The target is a DUF1937 domain-containing protein from a marine sediment metagenome.

Target sequence: MTKHIAIEEVYKYLFGMDNAIRFGVQEERKMKVIYVAGPYTAVRKCELEDNIRHATRAAKELWQEGWAVICPHTNSAHFEDTPRTVYNTWLNGYIEILSRCDAIYMLKGWEESSGASFEHATAIARGMEILYE

Starting binder, a minibinder of 94 residues: MKKLSKEEQILAAAKQYAKIKKPTNFSSMGMVIIVSVMKKAVENPSLQAEQLEGLKETFQRFKDEVNSPDNDYTEEEKKEIKEKLKELEKVLNS

Backbone model:
Amino acid sequence: MTKHIAIEEVYKYLFGMDNAIRFGVQEERKMKVIYVAGPYTAVRKCELEDNIRHATRAAKELWQEGWAVICPHTNSAHFEDTPRTVYNTWLNGYIEILSRCDAIYMLKGWEESSGASFEHATAIARGMEILYE
Amino acid sequence: MKKLSKEEQILAAAKQYAKIKKPTNFSSMGMVIIVSVMKKAVENPSLQAEQLEGLKETFQRFKDEVNSPDNDYTEEEKKEIKEKLKELEKVLNS
Repeated sequence: MTKHIAIEEVYKYLFGMDNAIRFGVQEERKMKVIYVAGPYTAVRKCELEDNIRHATRAAKELWQEGWAVICPHTNSAHFEDTPRTVYNTWLNGYIEILSRCDAIYMLKGWEESSGASFEHATAIARGMEILYE
Repeated sequence: MKKLSKEEQILAAAKQYAKIKKPTNFSSMGMVIIVSVMKKAVENPSLQAEQLEGLKETFQRFKDEVNSPDNDYTEEEKKEIKEKLKELEKVLNS
């Protein structure tokens, strides 16, 4: 991997961060975080695995585009039998995670998922950046 | 990937909310948030008549759910949902 040296890095090297800002060189901000939202639960296991694969492909593409990615489908895949949890345990937890993200990425088919639709509504209400597949 | 304007995002949500059949899939916070977005959609003059009719049906389903003896909502949760439903009802009737 070849490292590109930008004007702001030259300024940081020679003059330090504060001087780079003084000369109008903008500091690169930390990596933005995006939340992948889409269908997960299904009646048939083959559909469940398709949903996980779909989300996984999207998450990989977003990582390649420079996002830090939260993807519930890969984070908690097959966790449904965890003792002492109910549907709202997962929903509340992922809404908390979502609220800490910079953006949400809506997978195709999200309209047919009550969970993804709720996450979409949350993003609207919080004024989050919303991107669509 | 694509971006939608804020107006387009709300209208896309309205299209889905017009089709909600099972309000029991939503927590109290989910209902409050969805009802709030429905209100913004109803206030939008670009909303299609078919979507408006579907939103009225969803409004009634949410109203029935919050008043159902079978729901899991606390009294405080019910109060919050009812406040949001009242706000939406005013816009639906205007």

The structures described here and the verdicts on binding alike were computed, not measured.

Given the swap of serine 27 to tyrosine, the first design was expected to fall short of the starting binder, the first baseline, in binding the target. Ser27 sits in a loop of the binder and had no steady contact with the target. Tyr27 did find one, packing against the target's Leu91. The added contact therefore does not explain the loss. One possibility is that so large a side chain cost more to accommodate than its single new neighbor repaid. The starting binder remained the baseline.

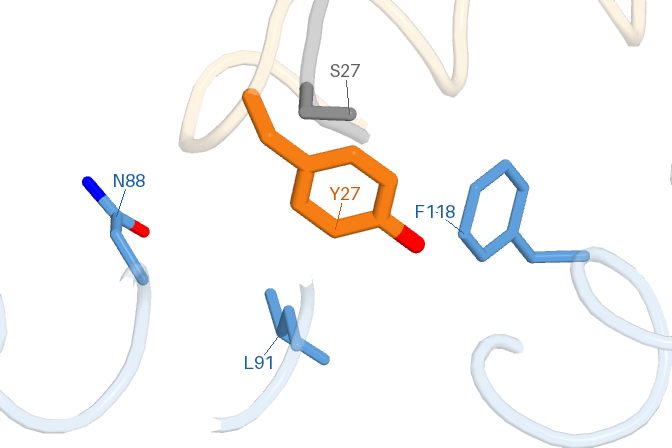
Serine 27 to tyrosine, old side chain in gray and new one in orange, with the target's Asn88, Leu91 and Phe118 in blue. Each close-up shows one of several predicted models, with close polar atoms joined by dashes; only those that persist from model to model count as bonds in the text.

The next design paired tyrosine 17 to lysine with valine 37 to methionine. The interface after these swaps was predicted to be far less stable, and the baseline did not change. Tyr17, on the binder's first helix, had made only light contact with the target's Ser117, His120 and Ala121. Val37, on the second helix, had packed against Ala121 and Ile124. No dependable arrangement was predicted for the variant, so its new contacts cannot be read. Lysine's charge may suit the neighborhood of Ala121 poorly, but the pair was never separated.

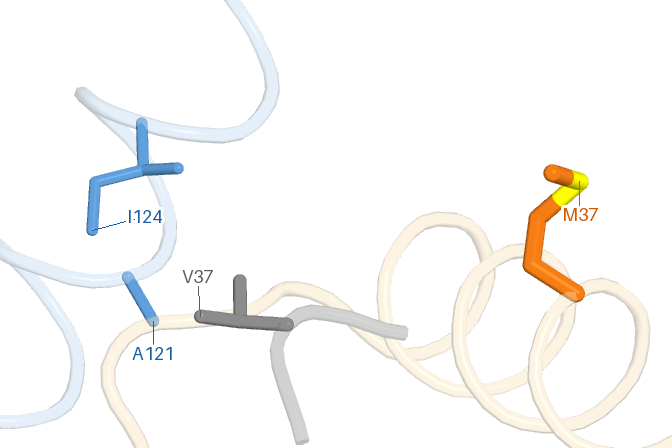
Valine 37 to methionine, laid onto the earlier design's pose, with the target's Ala121 and Ile124.

Isoleucine 10 to leucine and glutamine 16 to leucine, both on helix 1, were examined together. The predicted call was reduced binding, and the baseline stood. Ile10 had only grazed the target's Ile124. Gln16 had been busier: its side chain hydrogen-bonded to the backbone of Glu111 and to Ser117, and it packed against both residues. Leucine's side chain cannot form hydrogen bonds, which is a possible cost. However, the variant gave no reliable pose, and the two swaps cannot be told apart.

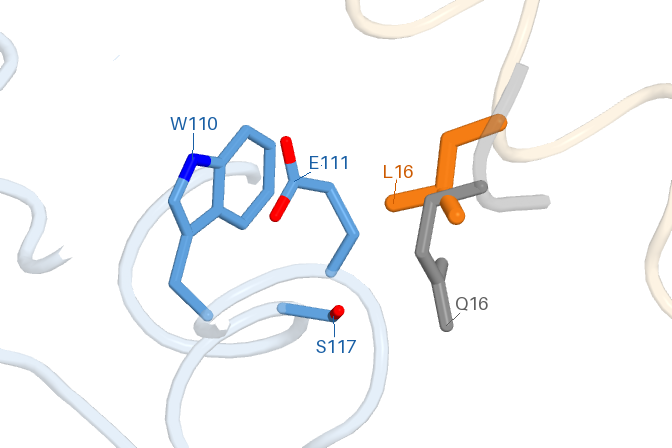
Glutamine 16 to leucine, with the target's Trp110, Glu111 and Ser117.

With asparagine 25 to aspartate and serine 28 to alanine adopted, the target was predicted to be held more tightly. Both swaps were carried forward in a new baseline. Neither original residue had a steady contact with the target. Asp25, in the loop before helix 2, now lightly met the target's Ser114, while Ala28, at the start of that helix, still touched nothing. Elsewhere, the binder's Gln16 gave up its packing on Ser117 but kept its hydrogen bonds. Such small changes do not account for the gain, and the credit belongs to the pair.

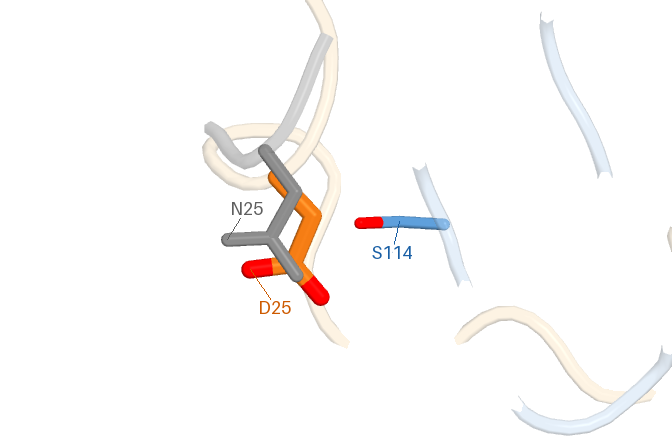
Asparagine 25 to aspartate, with the target's Ser114.

For the variant carrying methionine 29 to leucine and isoleucine 34 to leucine, the predicted strength of binding shrank, and the baseline was kept. Both residues are on helix 2. Met29 had packed on the target's Phe118, and Leu29 lost that contact. Residue 34 brushed Ala121 before and after the swap. Leucine is shorter than methionine, so lost reach toward Phe118 is a reasonable inference, although the design does not isolate position 29.

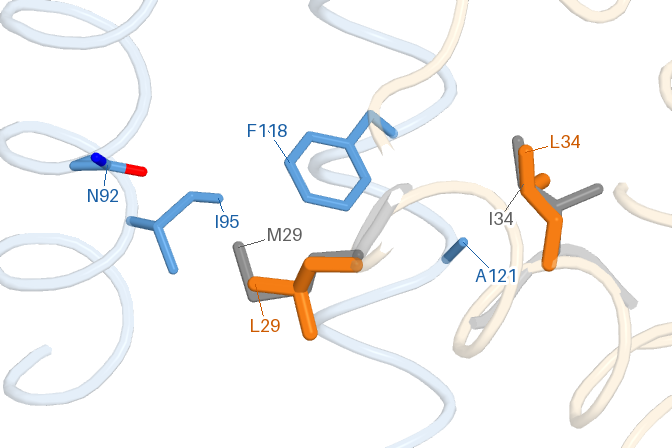
Methionine 29 to leucine and isoleucine 34 to leucine, with the target's Asn92, Ile95, Phe118 and Ala121.

The swap of glutamine 9 to methionine was made alone. Its predicted effect on target engagement was a large reduction, so the baseline stayed put. Gln9, on helix 1, packed against Ile130 and Tyr132 of the target. Methionine is similar in length but lacks glutamine's polar amide, and the prediction no longer settled on a trustworthy pose. The amide may therefore matter here, although no hydrogen bond from Gln9 to the target had been seen.

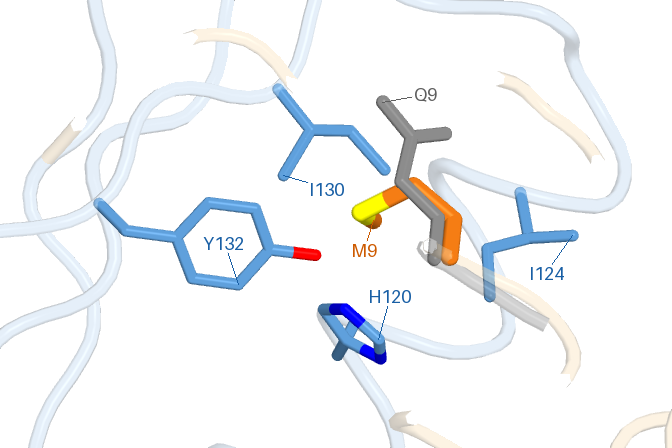
Glutamine 9 to methionine, laid onto the earlier design's pose, with the target's His120, Ile124, Ile130 and Tyr132.

Given glutamine 16 to glutamate and isoleucine 33 to glutamine, the design was expected to fall far short of the baseline, which was retained. Gln16 had hydrogen-bonded to Ser117 and to the backbone of Glu111 on the target. Glu16 still packed on Glu111 but lost both hydrogen bonds and brought a second negative charge close to that residue. On helix 2, Gln33 kept the contacts of Ile33 with Phe118 and Ala121. Repulsion between the two glutamates is a plausible cause, but the polar side chain at 33 may have contributed.

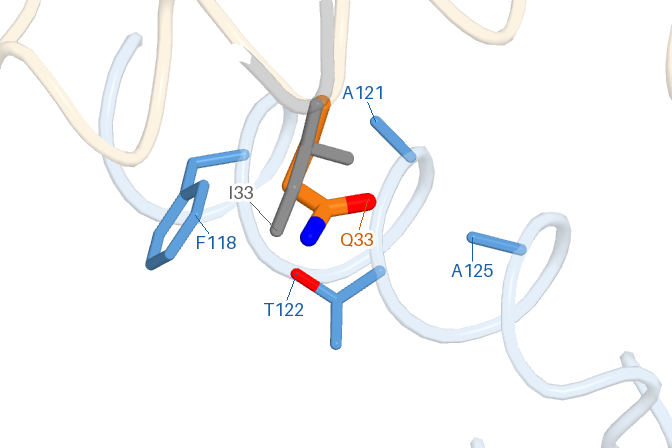
Isoleucine 33 to glutamine, with the target's Phe118, Ala121, Thr122 and Ala125.

Glutamine 9 to alanine was another single swap, and the interface after it was predicted to be much less stable. The baseline was unchanged. Gln9 had packed on the target's Ile130 and Tyr132. Alanine has neither the length nor the polar group of glutamine, and no dependable pose emerged. The likely reading is that a side chain cut back to a single carbon leaves this part of the target poorly covered.

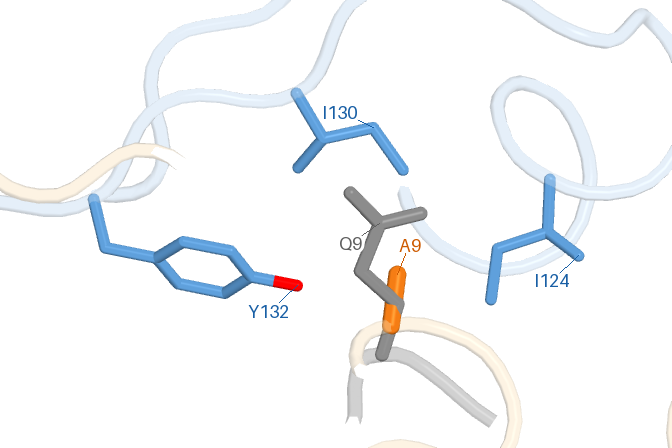
Glutamine 9 to alanine, with the target's Ile124, Ile130 and Tyr132.

Lysine 2 to arginine and phenylalanine 26 to valine were tested together. The predicted call was reduced binding, with the baseline left as it was. Near the binder's N-terminus, Arg2 reproduced what Lys2 had done, with a backbone-to-backbone hydrogen bond to the target's Tyr132 and packing on that residue. Phe26, in the loop before helix 2, had packed on Ser114, and Val26 lost that contact. Tyr17 of the binder gained packing on Ala121, without rescuing the design. The loss at 26 is the likelier cost, since position 2 kept its contacts, but this was not tested separately.

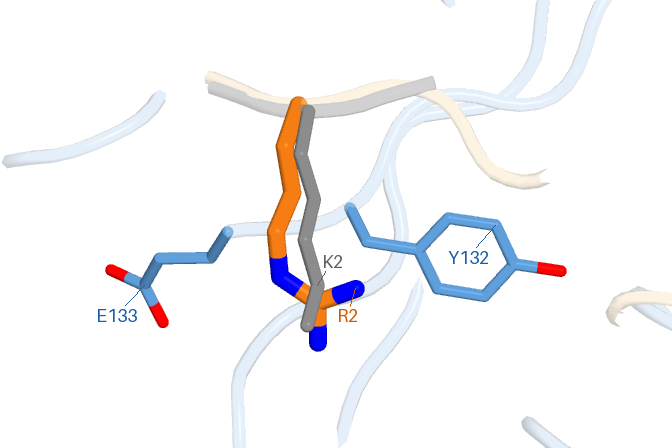
Lysine 2 to arginine, with the target's Tyr132 and Glu133.

Were leucine 4 to phenylalanine and isoleucine 33 to lysine adopted, the target would be held far more weakly, according to the prediction. The baseline held its place. Leu4, in the N-terminal loop, had packed on the target's Tyr132, and Ile33 on Phe118 and Ala121. The variant yielded no pose firm enough to show replacements for those contacts. A positive charge placed against the largely nonpolar surface of Phe118 and Ala121 is a likely problem, though the larger ring at position 4 cannot be excluded.

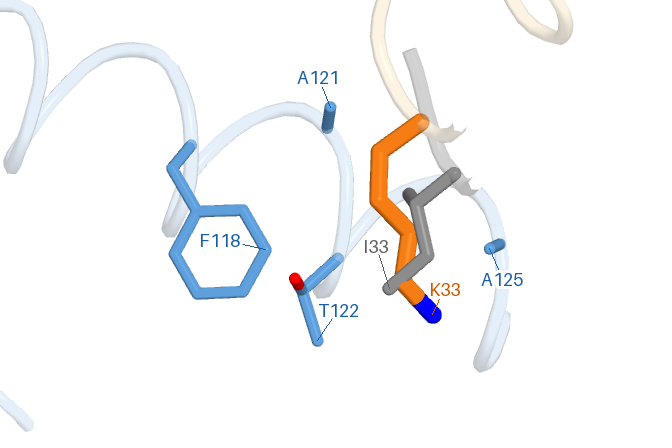
Isoleucine 33 to lysine, with the target's Phe118, Ala121, Thr122 and Ala125.

For the variant with isoleucine 33 to valine, a single swap on helix 2, the predicted strength of binding grew. It became the new baseline. Val33 packed on the target's Phe118 and Ala121, just as Ile33 had, so the list of contacts does not explain the gain. Valine is nonpolar like isoleucine but slightly smaller, and may simply sit more comfortably against these two residues.

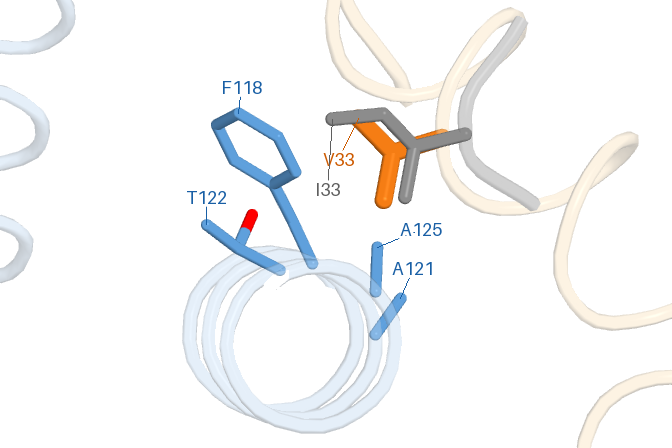
Isoleucine 33 to valine, with the target's Phe118, Ala121, Thr122 and Ala125.

The following design combined glutamine 9 to tryptophan with valine 33 to isoleucine. The predicted effect on target engagement was a large reduction, and Val33 stayed in the baseline. Gln9 had packed on the target's Ile130 and Tyr132, and Val33 on Phe118 and Ala121. With both changed, the prediction found no convincing pose. The second swap only restored the earlier isoleucine, so tryptophan's bulk probably accounts for part of the drop, though the design does not prove it.

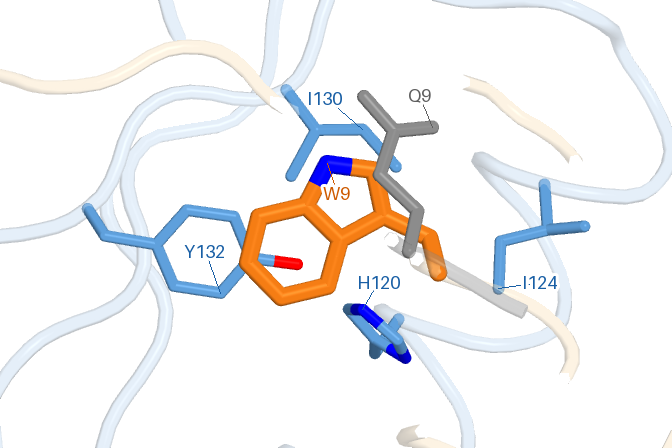
Glutamine 9 to tryptophan, with the target's His120, Ile124, Ile130 and Tyr132.

Given lysine 2 to leucine, the design was expected to roughly equal the baseline in binding the target. It was not carried forward, and Lys2 stayed. Leu2 kept both the packing on the target's Tyr132 and the hydrogen bond to it. That bond runs from backbone to backbone, so it does not rely on the side chain. Lysine's positive charge therefore seems to contribute little here.

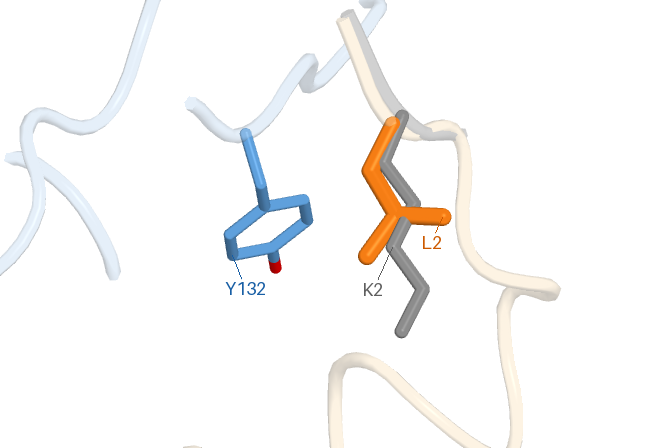
Lysine 2 to leucine, with the target's Tyr132.

Alanine 13 to glutamine, on helix 1, was paired with phenylalanine 26 to tyrosine. The resulting interface was predicted to be much less stable, and the baseline survived. Ala13 had only skimmed the target's His120 and Ile124. Gln13 hydrogen-bonded to His120 and to the backbone of Ala121, and packed on Ala121 and Ile124. The binder's Gln9 also gained packing on Ile124. Against this, Tyr26 lost the packing of Phe26 on Ser114, and Gln16 lost its packing on Glu111. The contacts do not settle why the total was so poor; the larger side chain at 13 may have disturbed its neighbors.

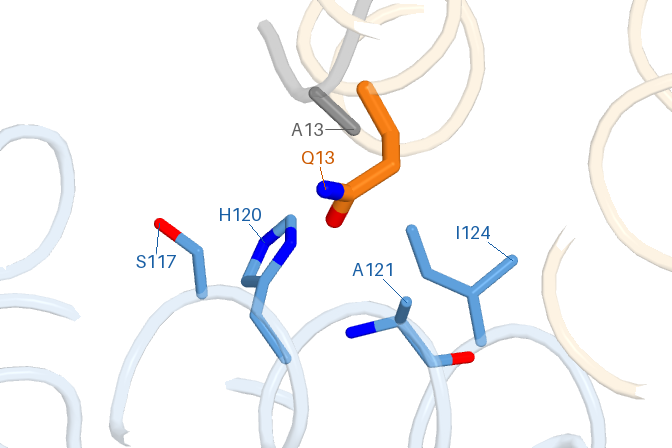
Alanine 13 to glutamine, with the target's Ser117, His120, Ala121 and Ile124.

Glutamine 9 to leucine came next, on its own. The predicted call was strongly reduced binding, and Gln9 stayed in the baseline. Its packing on the target's Ile130 and Tyr132 could not be traced in the variant, which had no reliable pose. Leucine offers a nonpolar side chain of fair size, so bulk and greasiness alone do not seem to replace glutamine. Its polar end is again the probable difference.

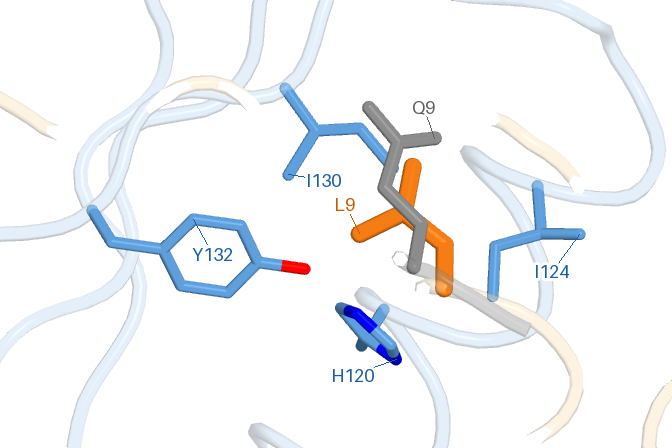
Glutamine 9 to leucine, with the target's His120, Ile124, Ile130 and Tyr132.

With leucine 4 to asparagine adopted, the target was predicted to be held far more weakly, and the baseline was not replaced. Asn4 still packed on the target's Tyr132, as Leu4 had, but the neighboring Lys2 of the binder lost its own packing there. This was a single swap, so the loss can be traced to position 4. A polar side chain is probably a poorer partner than leucine for the face of an aromatic ring.

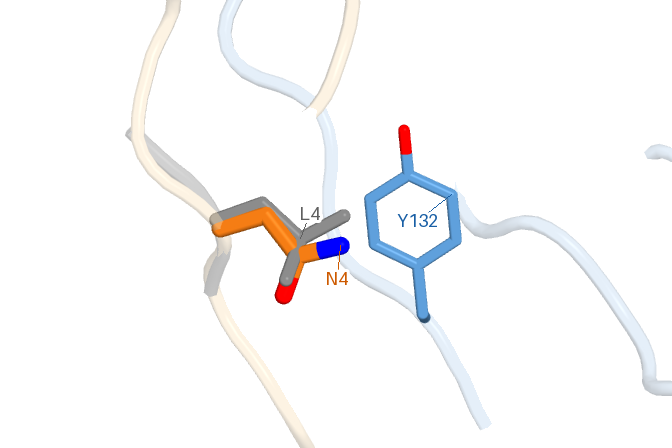
Leucine 4 to asparagine, with the target's Tyr132.

For the variant with lysine 2 to tyrosine and leucine 4 to glutamate, the predicted strength of binding shrank, and the baseline persisted. Tyr2 kept the backbone hydrogen bond to the target's Tyr132 and the packing on it, and also reached Glu133. Glu4 still packed on Tyr132, and the binder's Lys3 added packing on Glu129. More contacts did not mean better binding. Replacing nonpolar leucine with a charged residue is the likelier fault, though the two swaps were not separated.

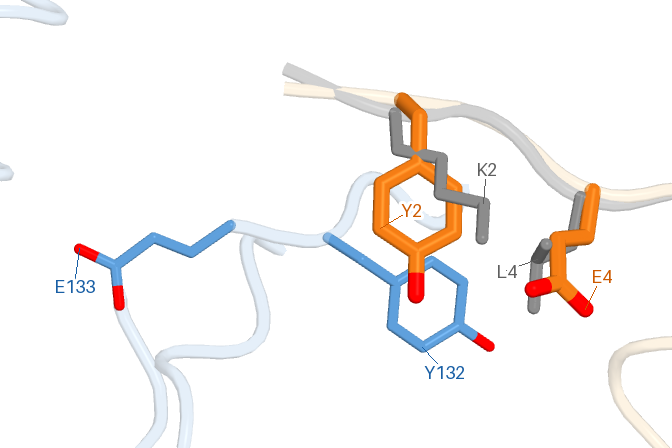
Lysine 2 to tyrosine and leucine 4 to glutamate, with the target's Tyr132 and Glu133.

Glutamine 16 to valine, on helix 1, was combined with methionine 29 to glutamine, on helix 2. The predicted effect on target engagement was a large improvement, and both swaps entered the baseline. Gln16 had hydrogen-bonded to the backbone of the target's Glu111 and packed on that residue. Val16 gave up the hydrogen bond, kept the packing and added Trp110. Gln29 packed on Phe118, as Met29 had. Nonpolar contact with the aromatic Trp110 may outweigh the lost hydrogen bond, but the share of each swap is unknown.

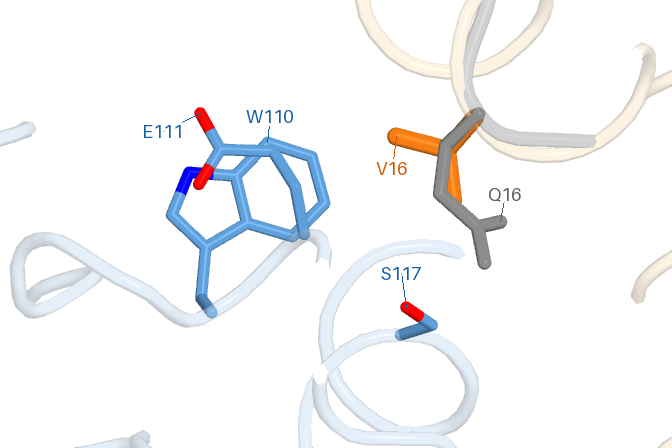
Glutamine 16 to valine, with the target's Trp110, Glu111 and Ser117.

This last design was the overall best, predicted to bind far better than the starting binder. It carries Val16, Asp25, Ala28, Gln29 and Val33. In its modelled interface, the backbone of Asp25 hydrogen-bonds to the target's Ser114.

Final binder sequence: MKKLSKEEQILAAAKVYAKIKKPTDFSAQGMVVIVSVMKKAVENPSLQAEQLEGLKETFQRFKDEVNSPDNDYTEEEKKEIKEKLKELEKVLNS

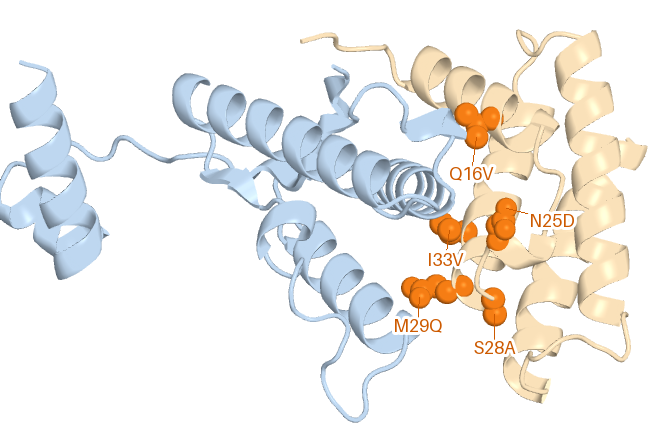
The whole final complex, target in pale blue and binder in pale orange, with the side chains that differ from the start shown as orange spheres.

What this target wants, as far as the predictions show, is a binder that meets it along two helices and an N-terminal strand-like edge. At that edge, the binder's Met1 packs on the target's Tyr105 and Leu131, Lys3 forms a salt bridge with Glu129, and residue 2 bonds through its backbone to Tyr132. The side chain at 2 looks flexible, since leucine did as well as lysine. Position 4 is stricter. The predictions favor leucine against Tyr132: asparagine alone was costly, and glutamate and phenylalanine each appeared in weaker pairs.

On helix 1, position 9 calls for glutamine against Ile130 and Tyr132. Methionine, alanine and leucine each failed badly in prediction when tried alone, as did tryptophan beside a second swap. At 16, valine against Trp110 and Glu111 belongs to the best design, but its benefit is shared with Gln29. Glutamate there is best avoided near Glu111, and leucine has no support, though both were tried only in pairs.

On helix 2, position 33 favors a compact nonpolar residue against Phe118 and Ala121. Valine beat isoleucine on its own, while glutamine and lysine appeared only in losing pairs. Position 29 seems to need enough length to reach Phe118, which methionine and glutamine had and leucine did not. In the loop before it, phenylalanine 26 is worth keeping against Ser114, since valine and tyrosine both lost that contact in weaker pairs. Aspartate 25 and alanine 28 are supported only together.

Finally, the predictions advise against adding contacts for their own sake. Tyrosine at 27 gained a neighbor and glutamine at 13 gained hydrogen bonds, yet both designs were expected to bind less well, the second with another swap beside it.